Biochemist: The target is a carrier domain-containing protein from Actinomycetes, possibly just one domain of it: MSGIVTVVTEAFTRVVGEPPNRGAETTPEDVGSWGSLAHVQLVFEIERVLGIRMAESVLTNRTTVGALIEAAQAAQRAA

The starting binder is a nanobody of 121 residues: QVQLVESGGGLVQAGGSLRLSCAASGYTNSIRFMGWFRQAPGKEREGVAAMLIRLGIPLYADSVKGRFTISRDKGKNTVYLQMDSLKPEDTATYYCAAWLRVSPTYSYWQWGQGTQVTVSS

Co-folded model of the target and the binder:
Amino acid sequence: MSGIVTVVTEAFTRVVGEPPNRGAETTPEDVGSWGSLAHVQLVFEIERVLGIRMAESVLTNRTTVGALIEAAQAAQRAA
Amino acid sequence: QVQLVESGGGLVQAGGSLRLSCAASGYTNSIRFMGWFRQAPGKEREGVAAMLIRLGIPLYADSVKGRFTISRDKGKNTVYLQMDSLKPEDTATYYCAAWLRVSPTYSYWQWGQGTQVTVSS
């Protein structure tokens, strides 16, 4: 559980280039470099590190870092 | 098991155009994302444009929106990058890349060998 939060946070920093400054509440408005292409790269990085398959809808649903954490948790439970 | 072959790079004057193509061959059913990254000397590789294959959705970096257009030939597993209004800042090696899911727990990036784009002022 806490491992997923760490993975998502580190993946975000690697792909987007800066840390999620509002934690789970961080949005694309908070971090301008979190564009649609970066978001897809981020989802793939999370999938790679955790060895999971996140829901396809996540690729187009760029809302909060918390939503990514929840999607990763759901995917891990389904594995 | 998937090979990516780029073509279409070259030398062009600023304001000019180039079209890159990338053809995928092999076990292409596992490709979820196909597109272009670039790397200039001394810089990190950055995403340029890509297609989410199943959804048919184009994605662009902010720096190329309105100038570059990605498209695909679904029947041949080929994507094209039309690059218009080229700037010297677009000078880089352009790599085709695909994200492949080969099992529920195994995904990886496949890369082409790269094609040079040089934009002179």

Where does it sit?

Structural biologist: On a mostly helical surface. Numbering each chain sequentially, the target offers a hydrophobic patch of L37, V40, F44 and L59, with polar S36 and Q41 and charged E47, R48, R53 and E56 around it. The nanobody covers the patch with F33 from CDR1, L52 and its own L59 from CDR2, and W99 and W109 from CDR3. All the structures and binding effects are computed rather than measured, so they may be mistaken.

Biochemist: In the first trial, does A50Y reduce the binder's affinity for the target?

Structural biologist: Yes, predicted affinity falls sharply. A50 in CDR2 only grazes target L37, and with tyrosine there the complex has no reliable modelled arrangement. The ring may simply be too large. The starting design remains the baseline, the best so far, on which each trial builds.

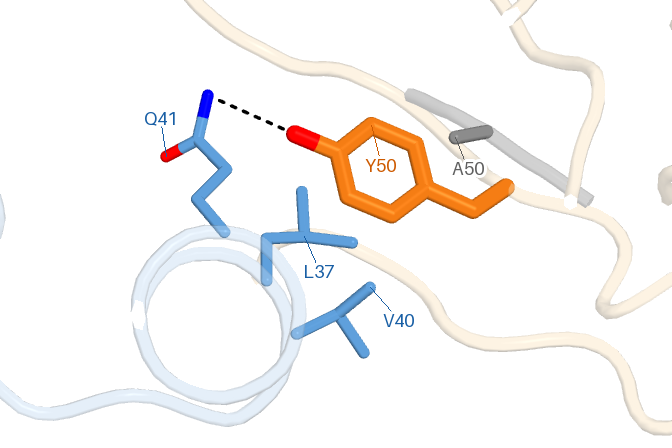
A50Y beside target L37, V40 and Q41, with the old side chain gray, the new one orange and target residues blue. Only one of the repeated predictions is pictured each time, with dashes for its possible hydrogen bonds; the text goes by what most predictions agree on, which may be fewer bonds.

Biochemist: Before I put L59V on the order sheet, does it hurt binding?

Structural biologist: Yes, binding is expected to suffer. The binder's L59, in CDR2, rests against target S36, L37 and V40. The shorter valine no longer reaches V40, though that alone may not be the cause. Leucine stays.

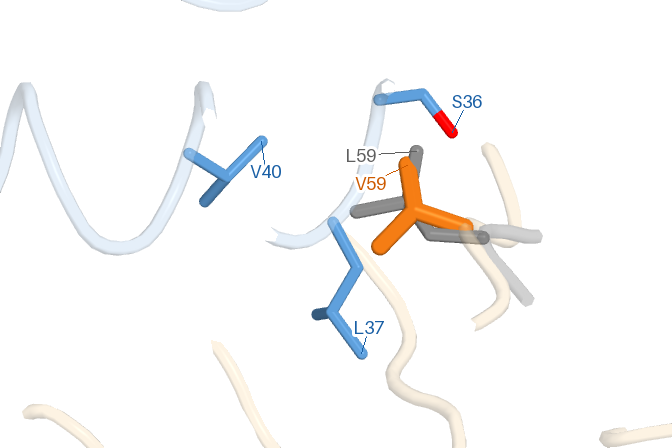
L59V with target S36, L37 and V40.

Biochemist: Does binding get worse or better with T105Q?

Structural biologist: Most likely neither, by the prediction. Threonine and glutamine at this CDR3 position both just brush target G51, so the longer side chain finds nothing new. The baseline is unchanged.

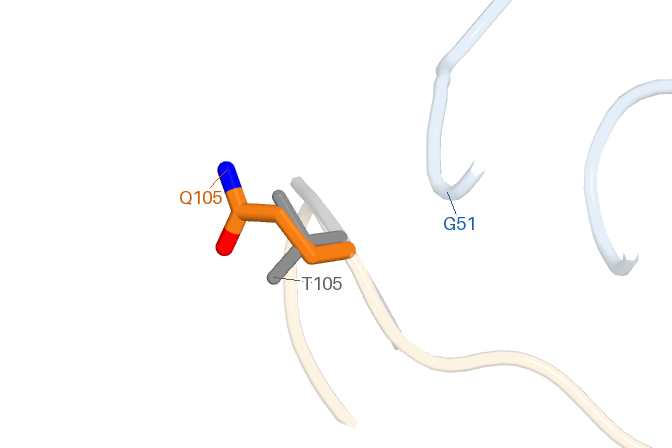
T105Q near target G51.

Biochemist: Does R101Q/Y106F reduce affinity?

Structural biologist: No, predicted affinity increases. R101 in CDR3 forms a salt bridge with target E47, but also lies against the positively charged target R53. Glutamine gives up the bridge and hydrogen-bonds to R53 while staying against it. Position 106, also in CDR3, makes no lasting contact with either ring. Relief of charge repulsion is plausible, but I can't divide the credit between the substitutions. Both enter the baseline.

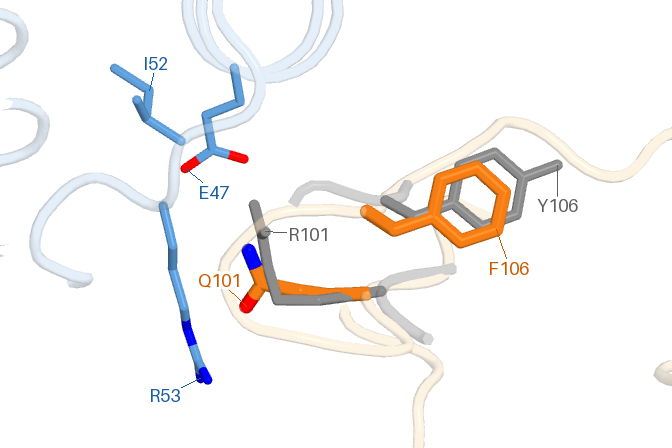
R101Q/Y106F with target E47, I52 and R53.

Biochemist: Would ordering A50V cost me any binding?

Structural biologist: Yes, a great deal in the prediction. Valine makes fuller contact with target L37, but the binder's F33 and L59 both lose that residue, and W109 loses target F44. New contacts from binder R32 and R54 apparently don't compensate. Taken with the tyrosine, this suggests that extra bulk at 50 displaces its neighbours. We keep alanine.

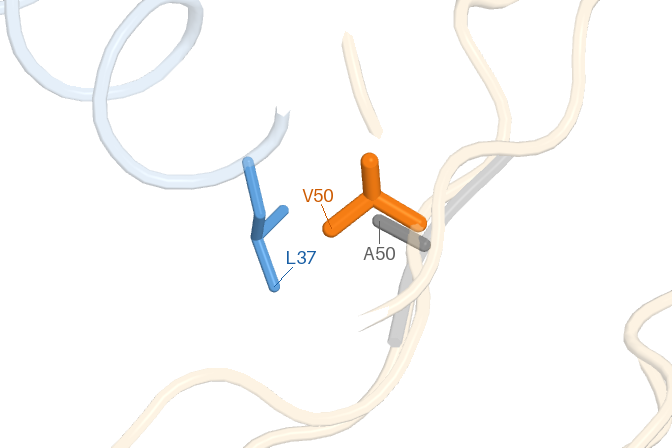
A50V next to target L37.

Biochemist: Is binding worse or better with L52M/S107D?

Structural biologist: Much worse, the prediction says. Binder L52 touches target V40 and L59, whereas methionine holds only the latter. In CDR3, S107 skims target R48, and aspartate instead forms a salt bridge with target R53. Binder W109 also comes off F44. Weaker hydrophobic packing may outweigh the new bridge, but either substitution could be responsible, and neither is kept.

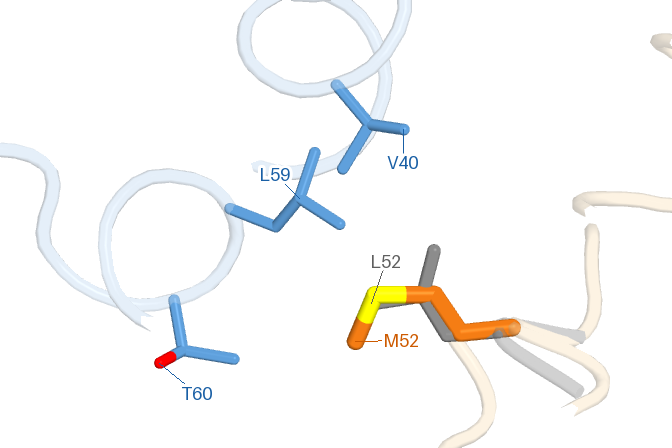
L52M with target V40, L59 and T60.

Biochemist: Does Q101K lower affinity?

Structural biologist: Yes, modelled affinity decreases. Lysine still lies along target R53, but trades glutamine's hydrogen bond to it for one to the backbone of target I52. Like the original arginine, it puts a positive charge beside R53, which is probably unfavourable. Glutamine stays.

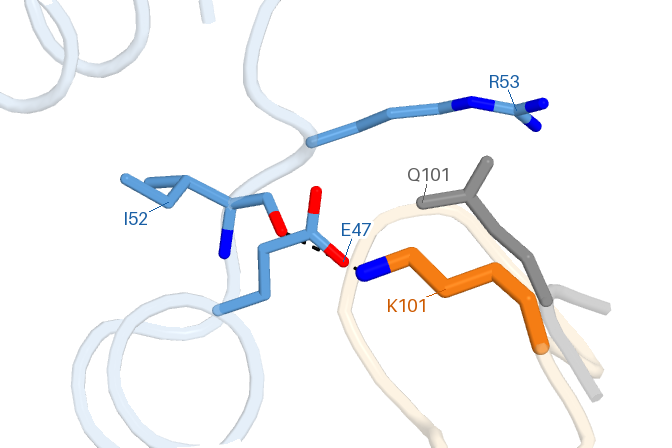
Q101K among target E47, I52 and R53.

Biochemist: Before I order L55Y, does it hurt binding?

Structural biologist: Yes, predicted binding suffers. L55 in CDR2 sits against target E56, while tyrosine hardly reaches it, although binder R32 gains contact with R53. The ring presumably fits this edge less well, so the baseline keeps leucine.

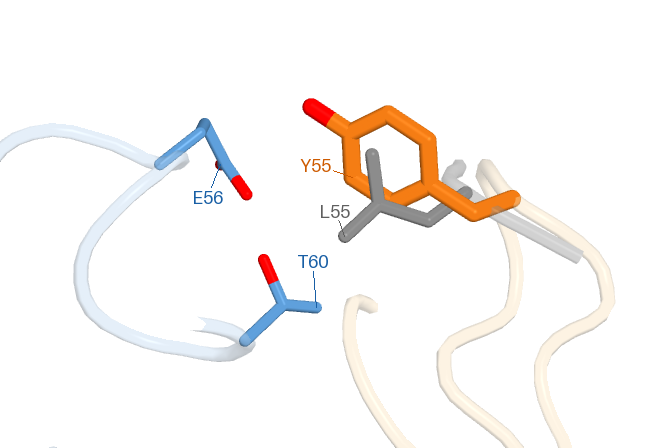
L55Y near target E56 and T60.

Biochemist: Which way does binding go with L52I/P104W?

Structural biologist: It is predicted to get far worse. Isoleucine keeps target L59 but loses V40. In CDR3, P104 has a backbone-to-backbone hydrogen bond with target R53, and tryptophan replaces that with packing against R53. Either loss could matter, and this trial can't separate them. Both substitutions are dropped.

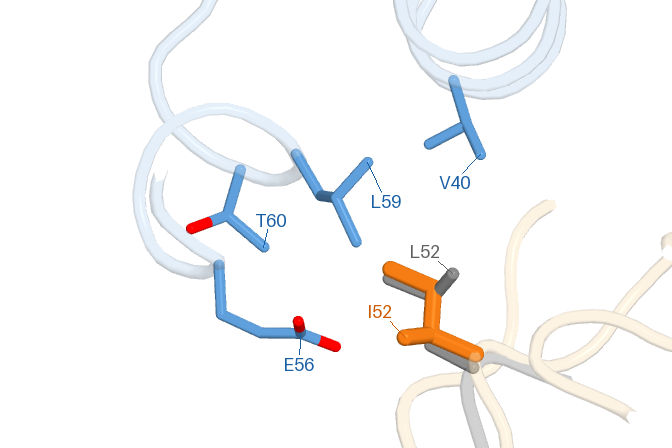
L52I with target V40, E56, L59 and T60.

Biochemist: Does L59T weaken affinity?

Structural biologist: No, computed affinity seems steady. In this baseline, leucine contacts target L37 and V40, while threonine contacts S36 and L37. The backbone of binder Y60 gains a hydrogen bond to S36 and binder R32 reaches F44, but R32's salt bridge to E56 goes, as do the contacts of F33 with L37 and W109 with F44. Perhaps these balance out. Threonine misses V40 just as valine does, so that loss can't by itself explain valine's result. We stay with leucine.

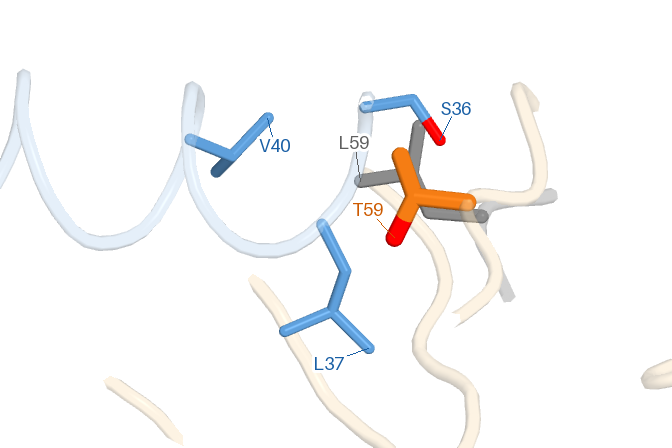
L59T beside target S36, L37 and V40.

Biochemist: If L59Q goes on the order sheet, does binding suffer?

Structural biologist: Yes, it is expected to. Glutamine retains target L37 and V40 and adds a hydrogen bond to S36, so the contacts don't explain the decline. An extra hydrogen bond is no guarantee of a gain, and the baseline stands.

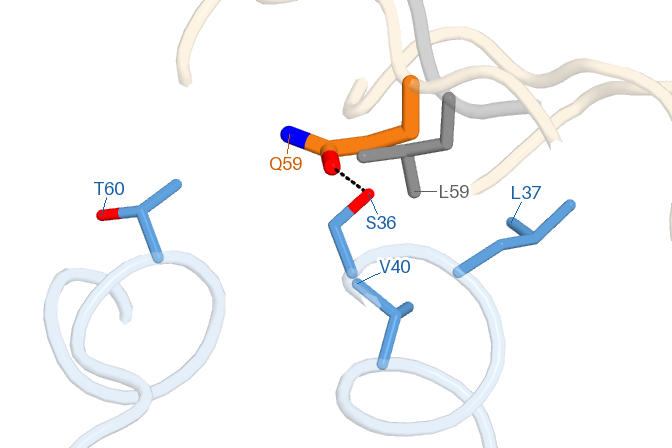
L59Q with target S36, L37, V40 and T60.

Biochemist: Can you tell me whether Y108L makes binding worse or better?

Structural biologist: Better, most likely, as modelled. Neither residue at this CDR3 position stays in contact with the target. Elsewhere, binder R32 settles against target R53, and Q101 loses its hydrogen bond to it. The effect may come through the loop's shape, but the contacts give no clear reason. Y108L joins the baseline.

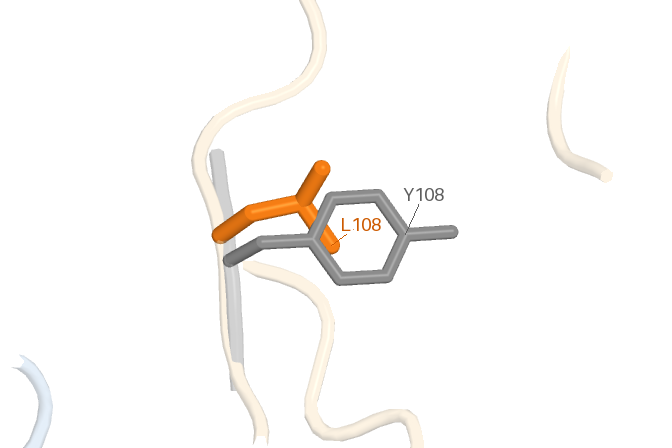
Y108L, with no target residue near enough to be drawn.

Biochemist: Does W99F reduce affinity?

Structural biologist: No, predicted affinity rises. Phenylalanine keeps tryptophan's contacts with target F44 and R48. Binder R32 and L52 now reach F44 too, and binder L59 reaches S36. R32 loses its bridge to E56, Q101 leaves target R53, and binder R54 is no longer close to that like charge. My inference is that the smaller ring lets the binder close more snugly around F44. This becomes the baseline.

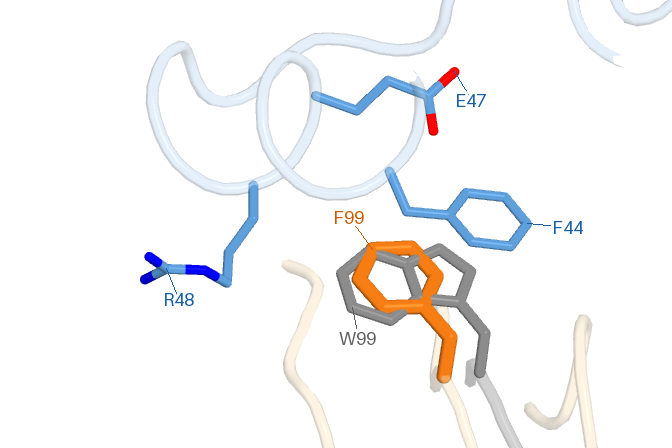
W99F with target F44, E47 and R48.

Biochemist: Before I order F33R, tell me, does it hurt binding?

Structural biologist: Yes, severely, according to the prediction. Binder F33 spans target L37, V40 and F44, and with arginine no dependable bound structure emerges. Burying a charge in the middle of that hydrophobic patch is probably too costly. Phenylalanine stays.

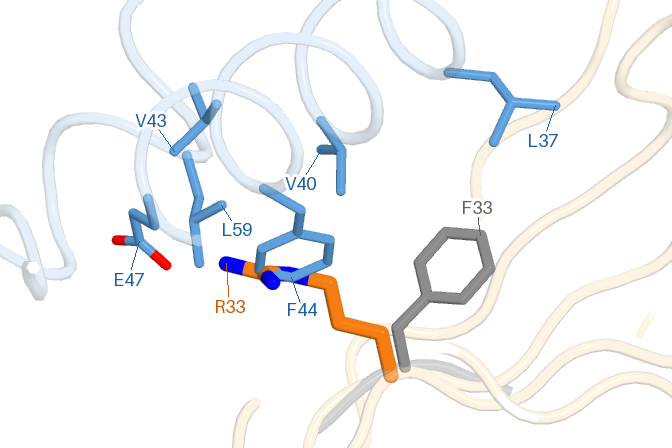
F33R laid onto the earlier design's pose, with target L37, V40, V43, F44, E47 and L59.

Biochemist: Is binding worse or better with L52M on its own?

Structural biologist: Worse, in the prediction. Leucine now touches target V40, F44 and L59, and methionine misses F44. Binder L55 also loses E56, while W109 gains Q41. Every variant at 52 sheds some hydrophobic contact, which suggests leucine's shape fits best, so it is retained. The baseline has changed since L52M/S107D, so this doesn't settle the aspartate's share in that result.

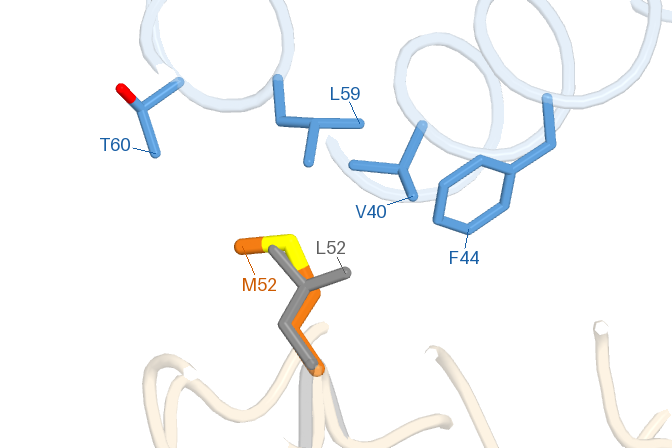
L52M against target V40, F44, L59 and T60.

Biochemist: Does R54N reduce affinity?

Structural biologist: No, predicted affinity holds about level. R54 in CDR2 forms a salt bridge with target E56, which asparagine only grazes. That bridge appears to contribute little, perhaps because water competes for both charges. The baseline keeps arginine.

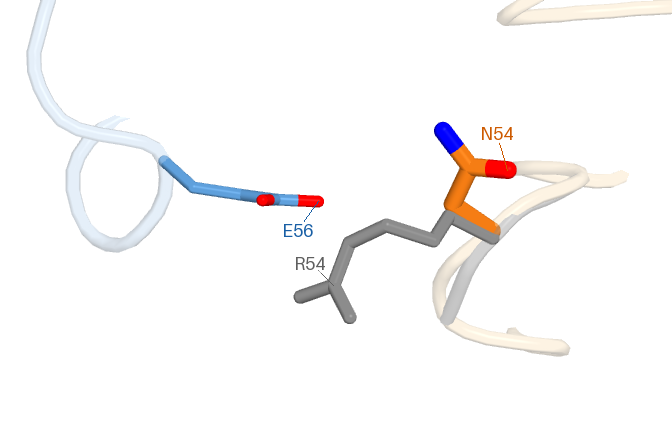
R54N near target E56.

Biochemist: Which design comes out best overall?

Structural biologist: The one carrying W99F/R101Q/Y106F/Y108L, all in CDR3. It has a confidently modelled interface and is predicted to bind far better than the start: QVQLVESGGGLVQAGGSLRLSCAASGYTNSIRFMGWFRQAPGKEREGVAAMLIRLGIPLYADSVKGRFTISRDKGKNTVYLQMDSLKPEDTATYYCAAFLQVSPTFSLWQWGQGTQVTVSS

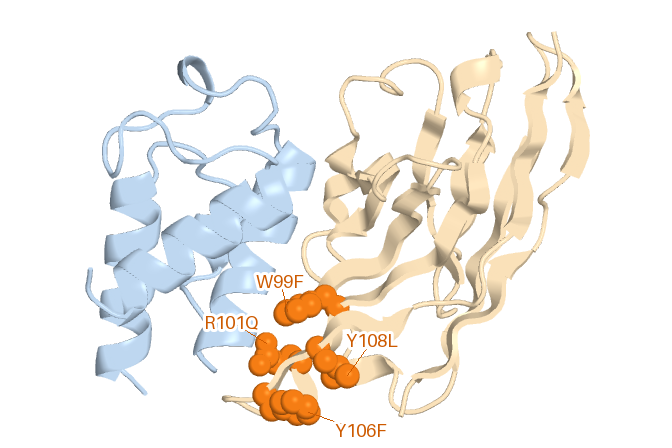
The final complex, with the target pale blue, the binder pale orange and the side chains that differ from the start as orange spheres.

Biochemist: So what does this target want from a binder?

Structural biologist: The predictions favor close-fitting hydrophobic cover for target L37, V40, F44 and L59. On the binder, that means phenylalanine at 33, leucine at 52, and phenylalanine over tryptophan at 99, with W109 also on target F44 and framework F37 on target Q41. Position 50 does best as a small alanine, and 59 takes leucine or threonine over valine or glutamine.

Around the edge, binder R32 pairs with target E47, and L55 lies against target E56. Neutral glutamine is favored at 101, alongside F106, and leucine at 108 helps without direct contact. Positions 54 and 105 tolerate the polar replacements tried. The predictions argue against bulk at 50, tyrosine at 55, arginine at 33, a positive charge at 101, and giving up hydrophobic fit for an extra polar contact.